Target, a histidine kinase sequence from Corynebacterium: MGTTDTLKPLTIQRAKDVFAKQGWQYDDAGEFSIRSGFAGIGLEISHIEPNVNVISTVAVDSIGQDRYEEVREWVEQYNYTKAYPTVTALKDANRGITALGVAYSMPGHWGYTDAQFESHVLTGIQGVVAASRDFLAAFAPQVLQQIDAMAQQG

Starting design, a 65-residue minibinder: SLENMTVEELAEEADRLAKELAAEGRLKPGDDAHFSMVKIFYRRFGDEEWASREYRKLIRRLRSS

Structure prediction before any mutation:
């Protein structure tokens, strides 16, 4: 009756509970993280006290380090025009590529009700998937096409 | 000064400011998101120069809040 109104600390178990309620599969990715995928985009949900974060890293070989400034410009515009998620351009020196980091942070300083937590996880997944796919459409559309073609086969 | 701080010192200062603002109800969601992003991607990529630049940007915004 009133238990769903209680503000509780954010935890990774609460993310697992949302996934279970939705019937979604996930893998454990350490003590404080899970991994899953949506619309061809791999993502991780992780707890870094006091926050829970929905994260994607988009790293494709065709986006070399020589495109870093182009990606930074796209990132600046994306963050300016979108309320969420936050995006950043990252150098992956080992692969010689530019990657996109995508993050939706759920600030946990006061805790969330169950309804608030679920709503934010769902919103974060939607936003992170959308930003990741928007990036692929801009910088590697053939990869996005391959992802979508594979999904239709299932 | 921020330019002379290590990435660890910058992270600690950002944490202190964020906690102070959160306690006062003044921490903006975008600044909290920025802080989380820097922590996450520094852990993953280990780029001290990038993380230091991002923390300095964040601290300057937190100080003007």
């Amino acid at each position: 009756m009133g238990t769903t109104d209680t503000l509780k600390p954010l935890t990774i178990q609460r993310a697992k509970d949302v996934f279970a309620k939705q019937g979604w599969q996930y893998d454990d990715a350490g003590e404080f993280s899970i991994r899953s995928g949506f619309a061809g985009i791999g993502l991780e949900i992780s707890h870094i006290e006091p926050n829970v974060n929905v994260i994607s890293t988009v790293a494709v070989d065709s986006i070399g380090q020589d495109r870093y400034e182009e990606v930074r410009e796209w990132v600046e515009q994306y963050n300016y025009t979108k309320a969420y998620p936050t995006v950043t351009a990252l150098k992956d020196a080992n692969r010689g590529i530019t990657a996109l980091g995508v993050a939706y942070s759920m600030p946990g300083h006061w805790g969330y009700t169950d309804a608030q937590f679920e709503s934010h996880v769902l919103t974060g997944i939607q936003g992170v998937v959308a930003a990741s796919r928007d990036f692929l459409a801009a910088f590697a559309p053939q990869v996005l096409q391959q992802i979508d073609a594979m999904a239709q086969q299932g | 000064s921020l330019e002379n701080m290590t990435v660890e010192e910058l992270a600690e200062e950002a944490d202190r400011l964020a906690k102070e603002l959160a306690a006062e109800g003044r921490l903006k969601p975008g600044d909290d998101a920025h802080f989380s992003m820097v922590k996450i991607f520094y852990r993953r990529f280990g780029d001290e120069e990038w993380a230091s630049r991002e923390y300095r940007k964040l601290i300057r915004r937190l100080r003007s809040s």

The site is mostly a face of the target's β-strands. One side is nonpolar, with I48, I55, L90, G101 and A103, while E44, S46, N51, N53, T57 and T88 offer hydrogen-bonding groups. Loop residues P107 and H109 and helical Y68 also border the site.

The binder lays its second helix across this face. Its D32 and S36 hydrogen-bond to target N51, its I40, F41 and F45 cover the strands, and its R44 forms a salt bridge with target E44. Binder A22 and W50 add contacts from the first and third helices.

All structures and effects on binding here are computed, resting on how a structure prediction model judges the interface, and none is measured. Each variant is built on the template, the best design so far, and its swaps are dropped unless it improves on that design. Swaps always name binder residues.

## Variant 1: A33V+R44I

A33V+R44I leaves the binder's predicted hold on the target much looser than the template's. A33 only grazes target S105, while R44 pairs with target E44 and hydrogen-bonds to T57. Isoleucine can make neither polar link, and valine adds a branch near the target surface. The variant has no reliable placement, and either swap could be responsible.

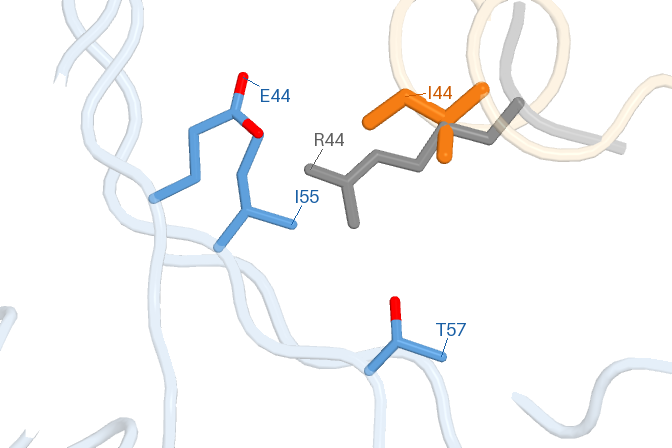
R44I beside target E44, I55 and T57, with the old side chain gray, the new one orange and target residues blue. Here and below, any dashes link polar atoms that lie close in one sampled model; the text counts only contacts that most of the models share.

## Variant 2: G25S+S36H

With G25S+S36H, predicted binding comes out weaker than for the template. Loop residue G25 brushes target W110, and S36 hydrogen-bonds to target N51. The new arrangement is uncertain. A histidine ring may be too large for the serine's place, or the loop may need glycine's flexibility.

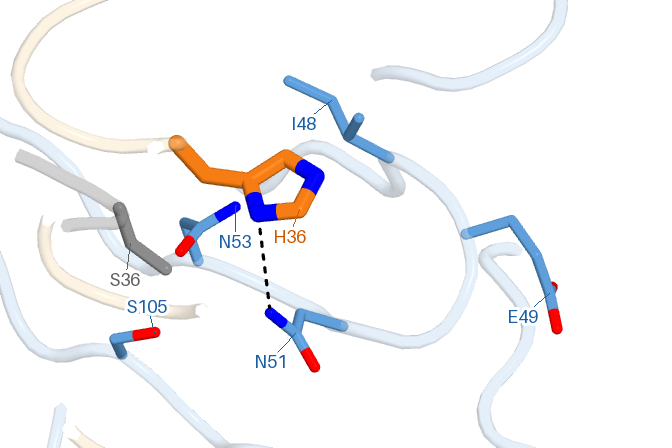
S36H with target I48, E49, N51, N53 and S105.

## Variant 3: D32G

With D32G, the modelled association seems to hold. D32 hydrogen-bonds to target N51 and rests against P107. Glycine still bonds to N51, using its backbone, although the P107 contact goes and binder W50 loses touch with target T88. The surviving bond may explain why the side chain is dispensable. With no gain, the template keeps D32.

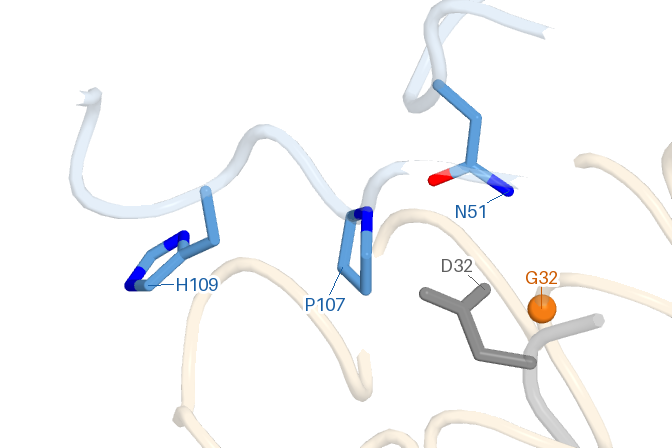
D32G near target N51, P107 and H109.

## Variant 4: F45E

F45E leaves the computed hold far looser than the template's. The F45 ring lies against target T57, L90 and D92, whereas the glutamate variant finds no dependable position. The likely cost is twofold: a broad nonpolar cover for L90 disappears, and a negative charge arrives beside the acidic D92.

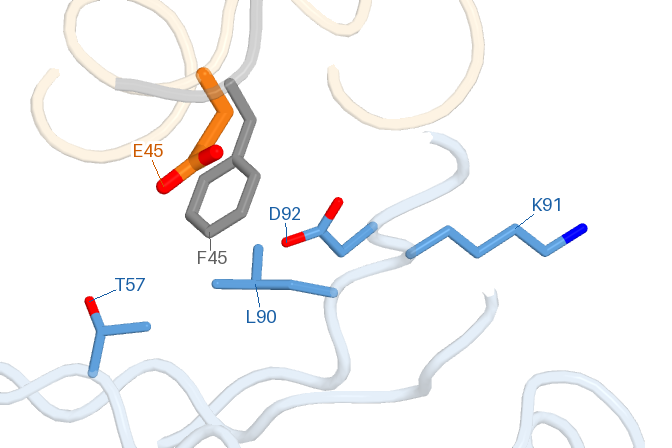
F45E among target T57, L90, K91 and D92.

## Variant 5: S36R

With S36R, predicted binding comes out much weaker than for the template. The small hydroxyl that bonds to target N51 gives way to a long, charged side chain, and the model cannot settle on a complex. Together with the histidine variant, this suggests that position 36 has little room for a large residue, even one able to donate hydrogen bonds.

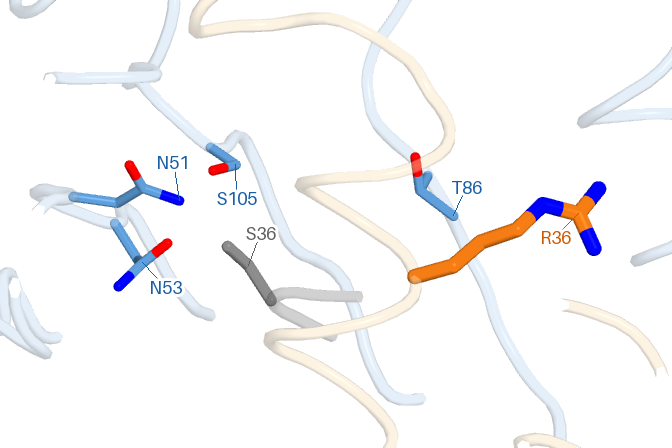
S36R, laid onto the earlier design's pose, with target N51, N53, T86 and S105.

## Variant 6: I40L+F41V

With I40L+F41V, the modelled association seems to deteriorate sharply. I40 sits on target I48, N53 and I55, and F41 spans T88, L90, G101, V102 and A103. Both replacements are nonpolar, yet no clear binding arrangement emerges. Leucine moves the branch point, while valine has a short reach and is less suited to a helix. Their separate effects are unknown.

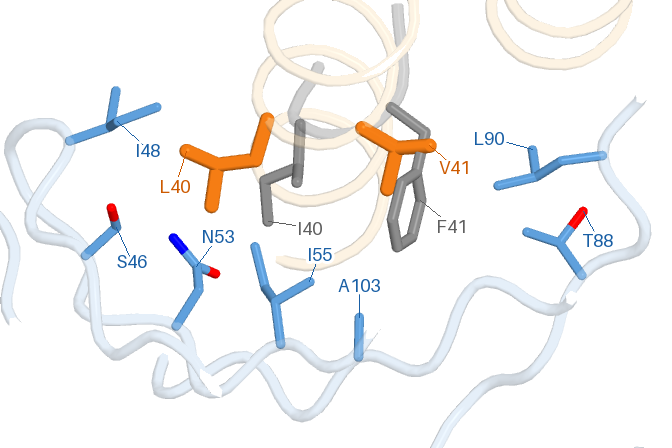
I40L+F41V over target S46, I48, N53, I55, T88, L90 and A103.

## Variant 7: I40S

I40S leaves the predicted hold looser than the template's. Isoleucine covers target I48, N53 and I55, and without it the binder's placement becomes doubtful. Serine is probably too small to bridge those residues, leaving the two target isoleucines poorly covered.

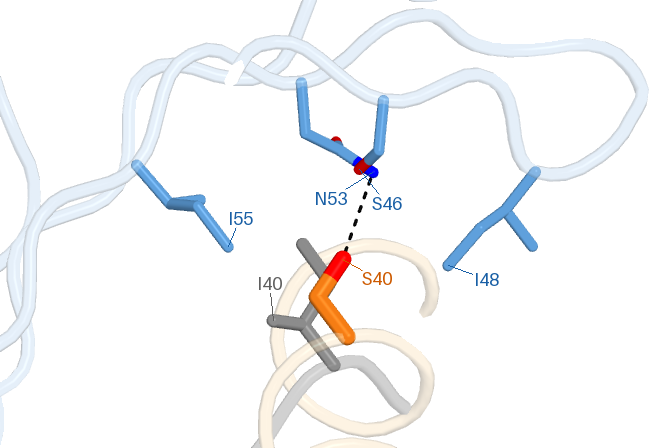
I40S facing target S46, I48, N53 and I55.

## Variant 8: A33G+W50R

With A33G+W50R, computed binding comes out far weaker than for the template. A33 has only a faint contact with target S105, but W50 leans on T88 and L90. The variant yields no trustworthy complex. Trading a flat indole for a flexible cation plausibly spoils the fit at L90, though glycine could also destabilize the second helix.

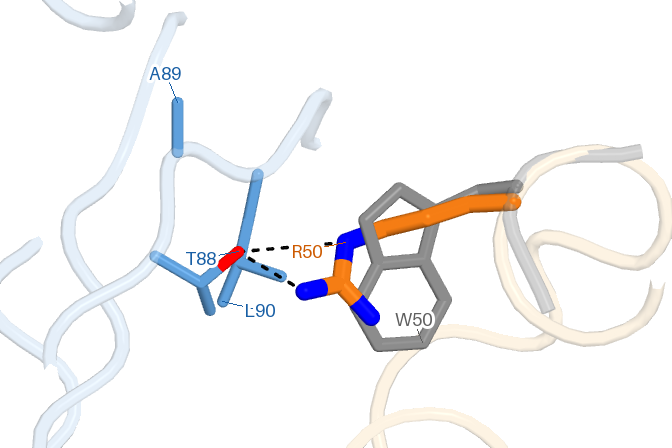
W50R beside target T88, A89 and L90.

## Variant 9: F41Y+W50L

With F41Y+W50L, the predicted association seems to deteriorate greatly. Both original rings touch target T88 and L90. Tyrosine brings a hydroxyl into that patch while leucine offers less surface than tryptophan, and the binder's position is left unresolved. This variant alone cannot say which matters more.

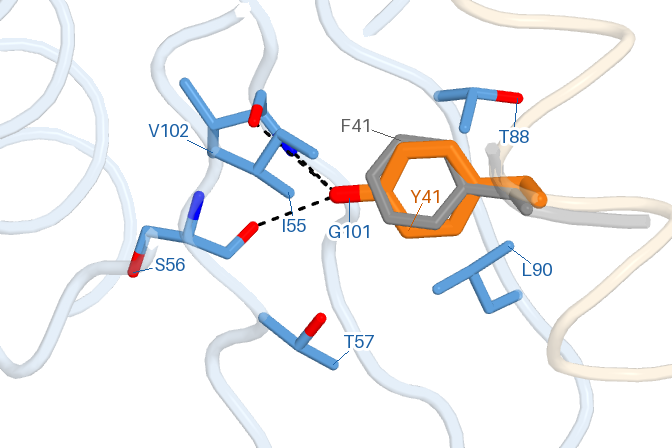
F41Y with target I55, S56, T57, T88, L90, G101 and V102.

## Variant 10: R43I+R53L

R43I+R53L leaves the modelled hold much looser than the template's. R43 only skims target I48, as R53 does Y68, and the variant has no reliable placement. Such light contacts do not explain so large a loss. Removing two positive charges may matter for the binder's own helices or for its attraction to the target.

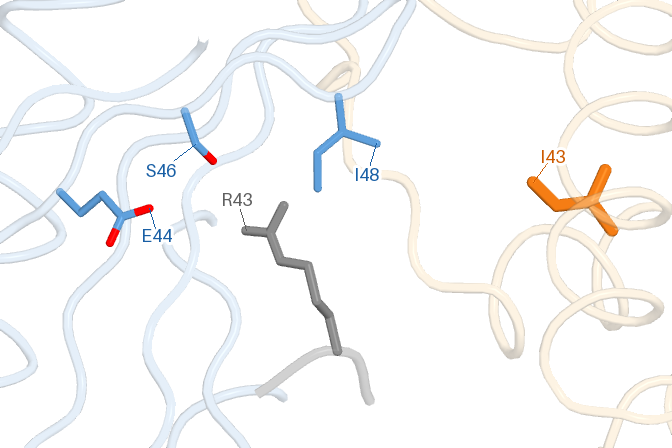
R43I, laid onto the earlier design's pose, near target E44, S46 and I48.

## Variant 11: I40V+F45Y

With I40V+F45Y, predicted binding comes out about equal to the template's. Valine retains isoleucine's contacts with target I48, N53 and I55. Tyrosine stays on L90 and D92 but loses T57, and binder R43 now settles against target I48. Keeping a branched residue at 40 and a ring at 45 apparently preserves enough of the fit. Neither swap is carried forward.

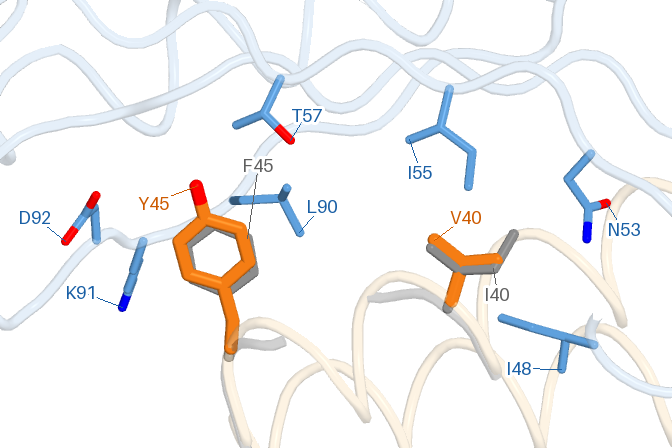
I40V+F45Y across target I48, N53, I55, T57, L90, K91 and D92.

## Variant 12: A22T

With A22T, the computed association seems to deteriorate severely. The methyl group of A22, in the first helix, rests against target H109, and with threonine the complex is no longer well defined. The branched side chain may crowd this contact or disturb the helix, which generally accommodates alanine more readily.

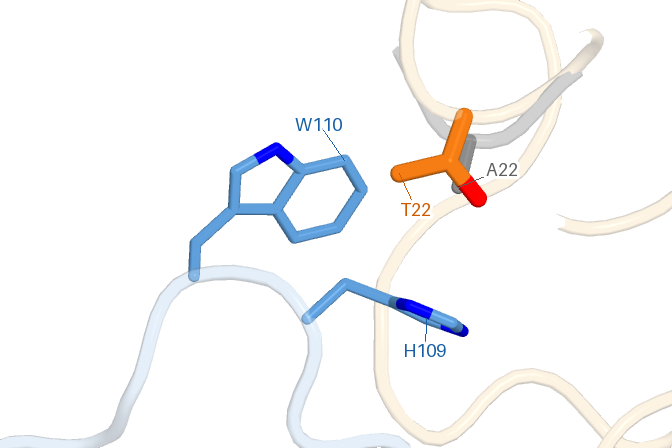
A22T, laid onto the earlier design's pose, next to target H109 and W110.

## Variant 13: F41Y+R53Y

F41Y+R53Y leaves the predicted hold about as it is in the template. Y41 keeps phenylalanine's contacts with target T88, L90 and G101 and gives up V102 and A103. It now touches T57 and hydrogen-bonds to it and to the backbone of S56. Position 53 trades a glancing contact with target Y68 for one with R72.

The new bonds bring no net gain, and the template stays. Tyrosine can evidently fit at 41, which points to W50L as the likelier problem in variant 9, unless R53Y compensates here.

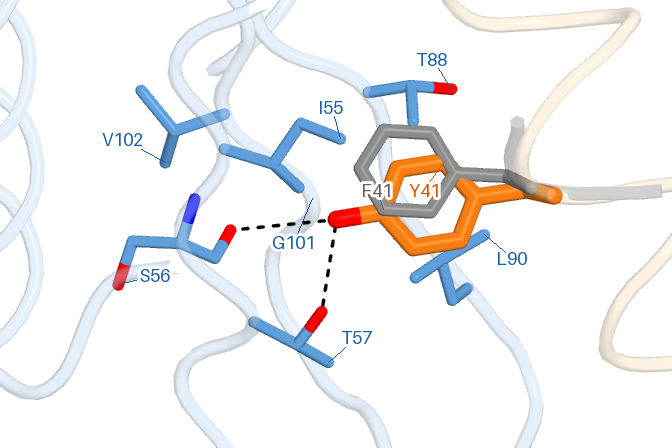
F41Y among target I55, S56, T57, T88, L90, G101 and V102.

## Variant 14: F41L+S52A

With F41L+S52A, predicted binding comes out much stronger than for the template. Leucine leaves the phenylalanine's broad patch, from target T88 to A103, and sits against I55. Position 52 has no lasting target contact before or after. Elsewhere, binder S36 gains close contact with target N51, I40 reaches target S46, and R43 hydrogen-bonds to that same serine.

A smaller, flexible side chain at 41 may let the second helix seat better, while alanine may steady the third helix. Neither swap is tested alone, so both share the credit. This variant becomes the template.

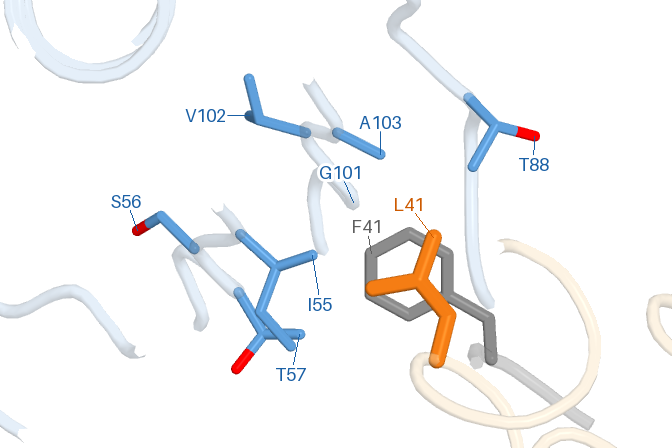
F41L with target I55, S56, T57, T88, G101, V102 and A103.

## Variant 15: I40H

With I40H, the modelled association seems to improve on the new template. Histidine keeps isoleucine's contacts with target S46, I48, N53 and I55, and adds hydrogen bonds to E44, S46 and N53. Binder D32 also gains target H109, while M37 loses T86.

This spot mixes nonpolar and polar groups, and an imidazole ring can probably serve both, supplying the bulk that serine lacks and the hydrogen bonds that isoleucine and valine cannot make. I40H joins F41L+S52A in the template.

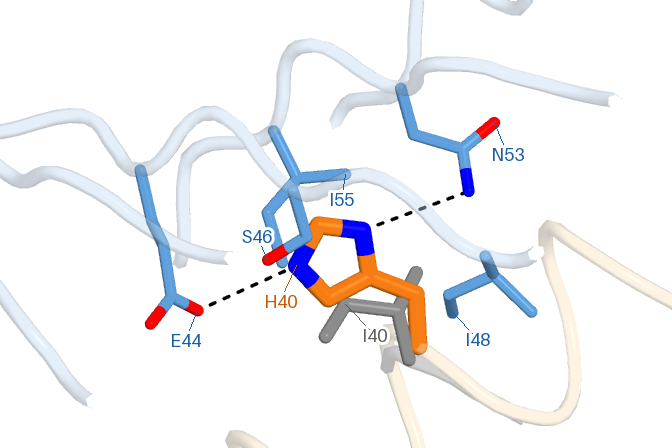
I40H against target E44, S46, I48, N53 and I55.

## Variant 16: R44S

R44S leaves the computed hold about where the template has it. R44 no longer shows its starting salt bridge here: it lies on target I55, close to the like charge of target R35. Serine only brushes I55 and T57. Lost packing and relieved repulsion may cancel. The template keeps R44, although arginine appears unnecessary in this setting.

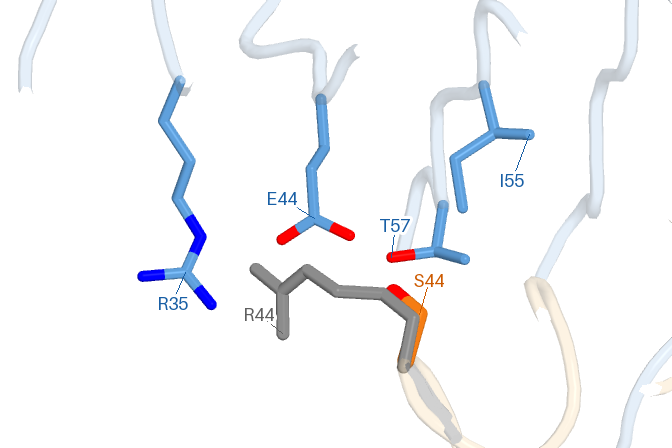
R44S near target R35, E44, I55 and T57.

## Variant 17: H40K+W50Q

With H40K+W50Q, predicted binding comes out far weaker than for the template, and the binder's placement is uncertain. H40 bonds to target E44, S46 and N53, while W50 covers T88 and L90 and now hydrogen-bonds to T88. Lysine and glutamine can form hydrogen bonds, but their flexible chains probably cannot reproduce the packing and geometry of the rings. The loss cannot be assigned to just one.

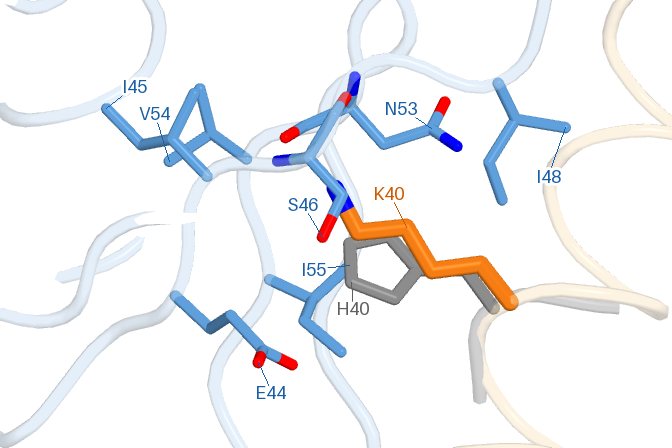
H40K, laid onto the earlier design's pose, with target E44, I45, S46, I48, N53, V54 and I55.

## Variant 18: K39R+D47V

With K39R+D47V, the predicted association seems to deteriorate steeply. K39 lies along target I48, and loop residue D47 touches target K91 and hydrogen-bonds to its backbone. The model gives no firm replacement arrangement. Valine cannot make a side-chain hydrogen bond, making it the more obvious suspect, but arginine's larger head could also fit poorly at I48.

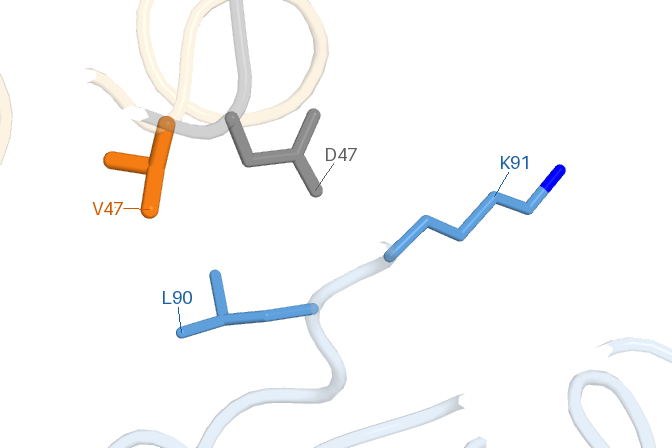
D47V, laid onto the earlier design's pose, beside target L90 and K91.

## The resulting design

The best design is variant 15, carrying I40H+F41L+S52A. It is predicted to bind far better than the start, with a confidently modelled interface.

Its sequence: SLENMTVEELAEEADRLAKELAAEGRLKPGDDAHFSMVKHLYRRFGDEEWAAREYRKLIRRLRSS

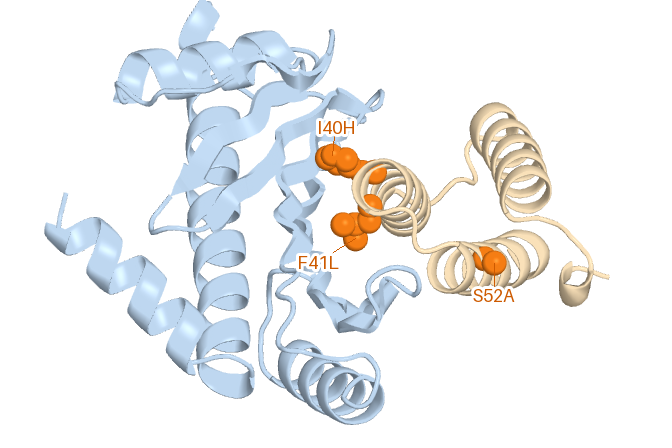
The whole final complex, with the target pale blue, the binder pale orange and side chains that differ from the start as orange spheres.

## What this target wants

The predictions favor a helix lying across the target's strands, with side chains matched to their mixed polar and nonpolar surface. At binder position 40 they favor histidine, which covers target I48 and I55 while bonding to E44, S46 and N53. Leucine at 41, against target I55, is favored together with alanine at 52, even though phenylalanine covers a wider patch.

Around target L90, the models favor aromatic residues at binder 45 and 50. F45 reaches T57, L90, K91, D92 and A99, and W50 covers T88 and L90. Every variant replacing W50 has much weaker predicted binding, though each also carries another swap. Small residues suit binder 22 and 36, with S36 touching target N51 and bonding to N53.

In the final model, binder K39, R43, D47 and R53 engage target I48, S46, K91 and Y68, respectively. They are worth retaining, on the evidence of paired swaps only. Binder 32 tolerates glycine in the starting design, and 44 tolerates serine in the final one.

The predictions argue against threonine at 22, bulk at 36, a residue as small as serine at 40, and an acid at 45 beside target D92.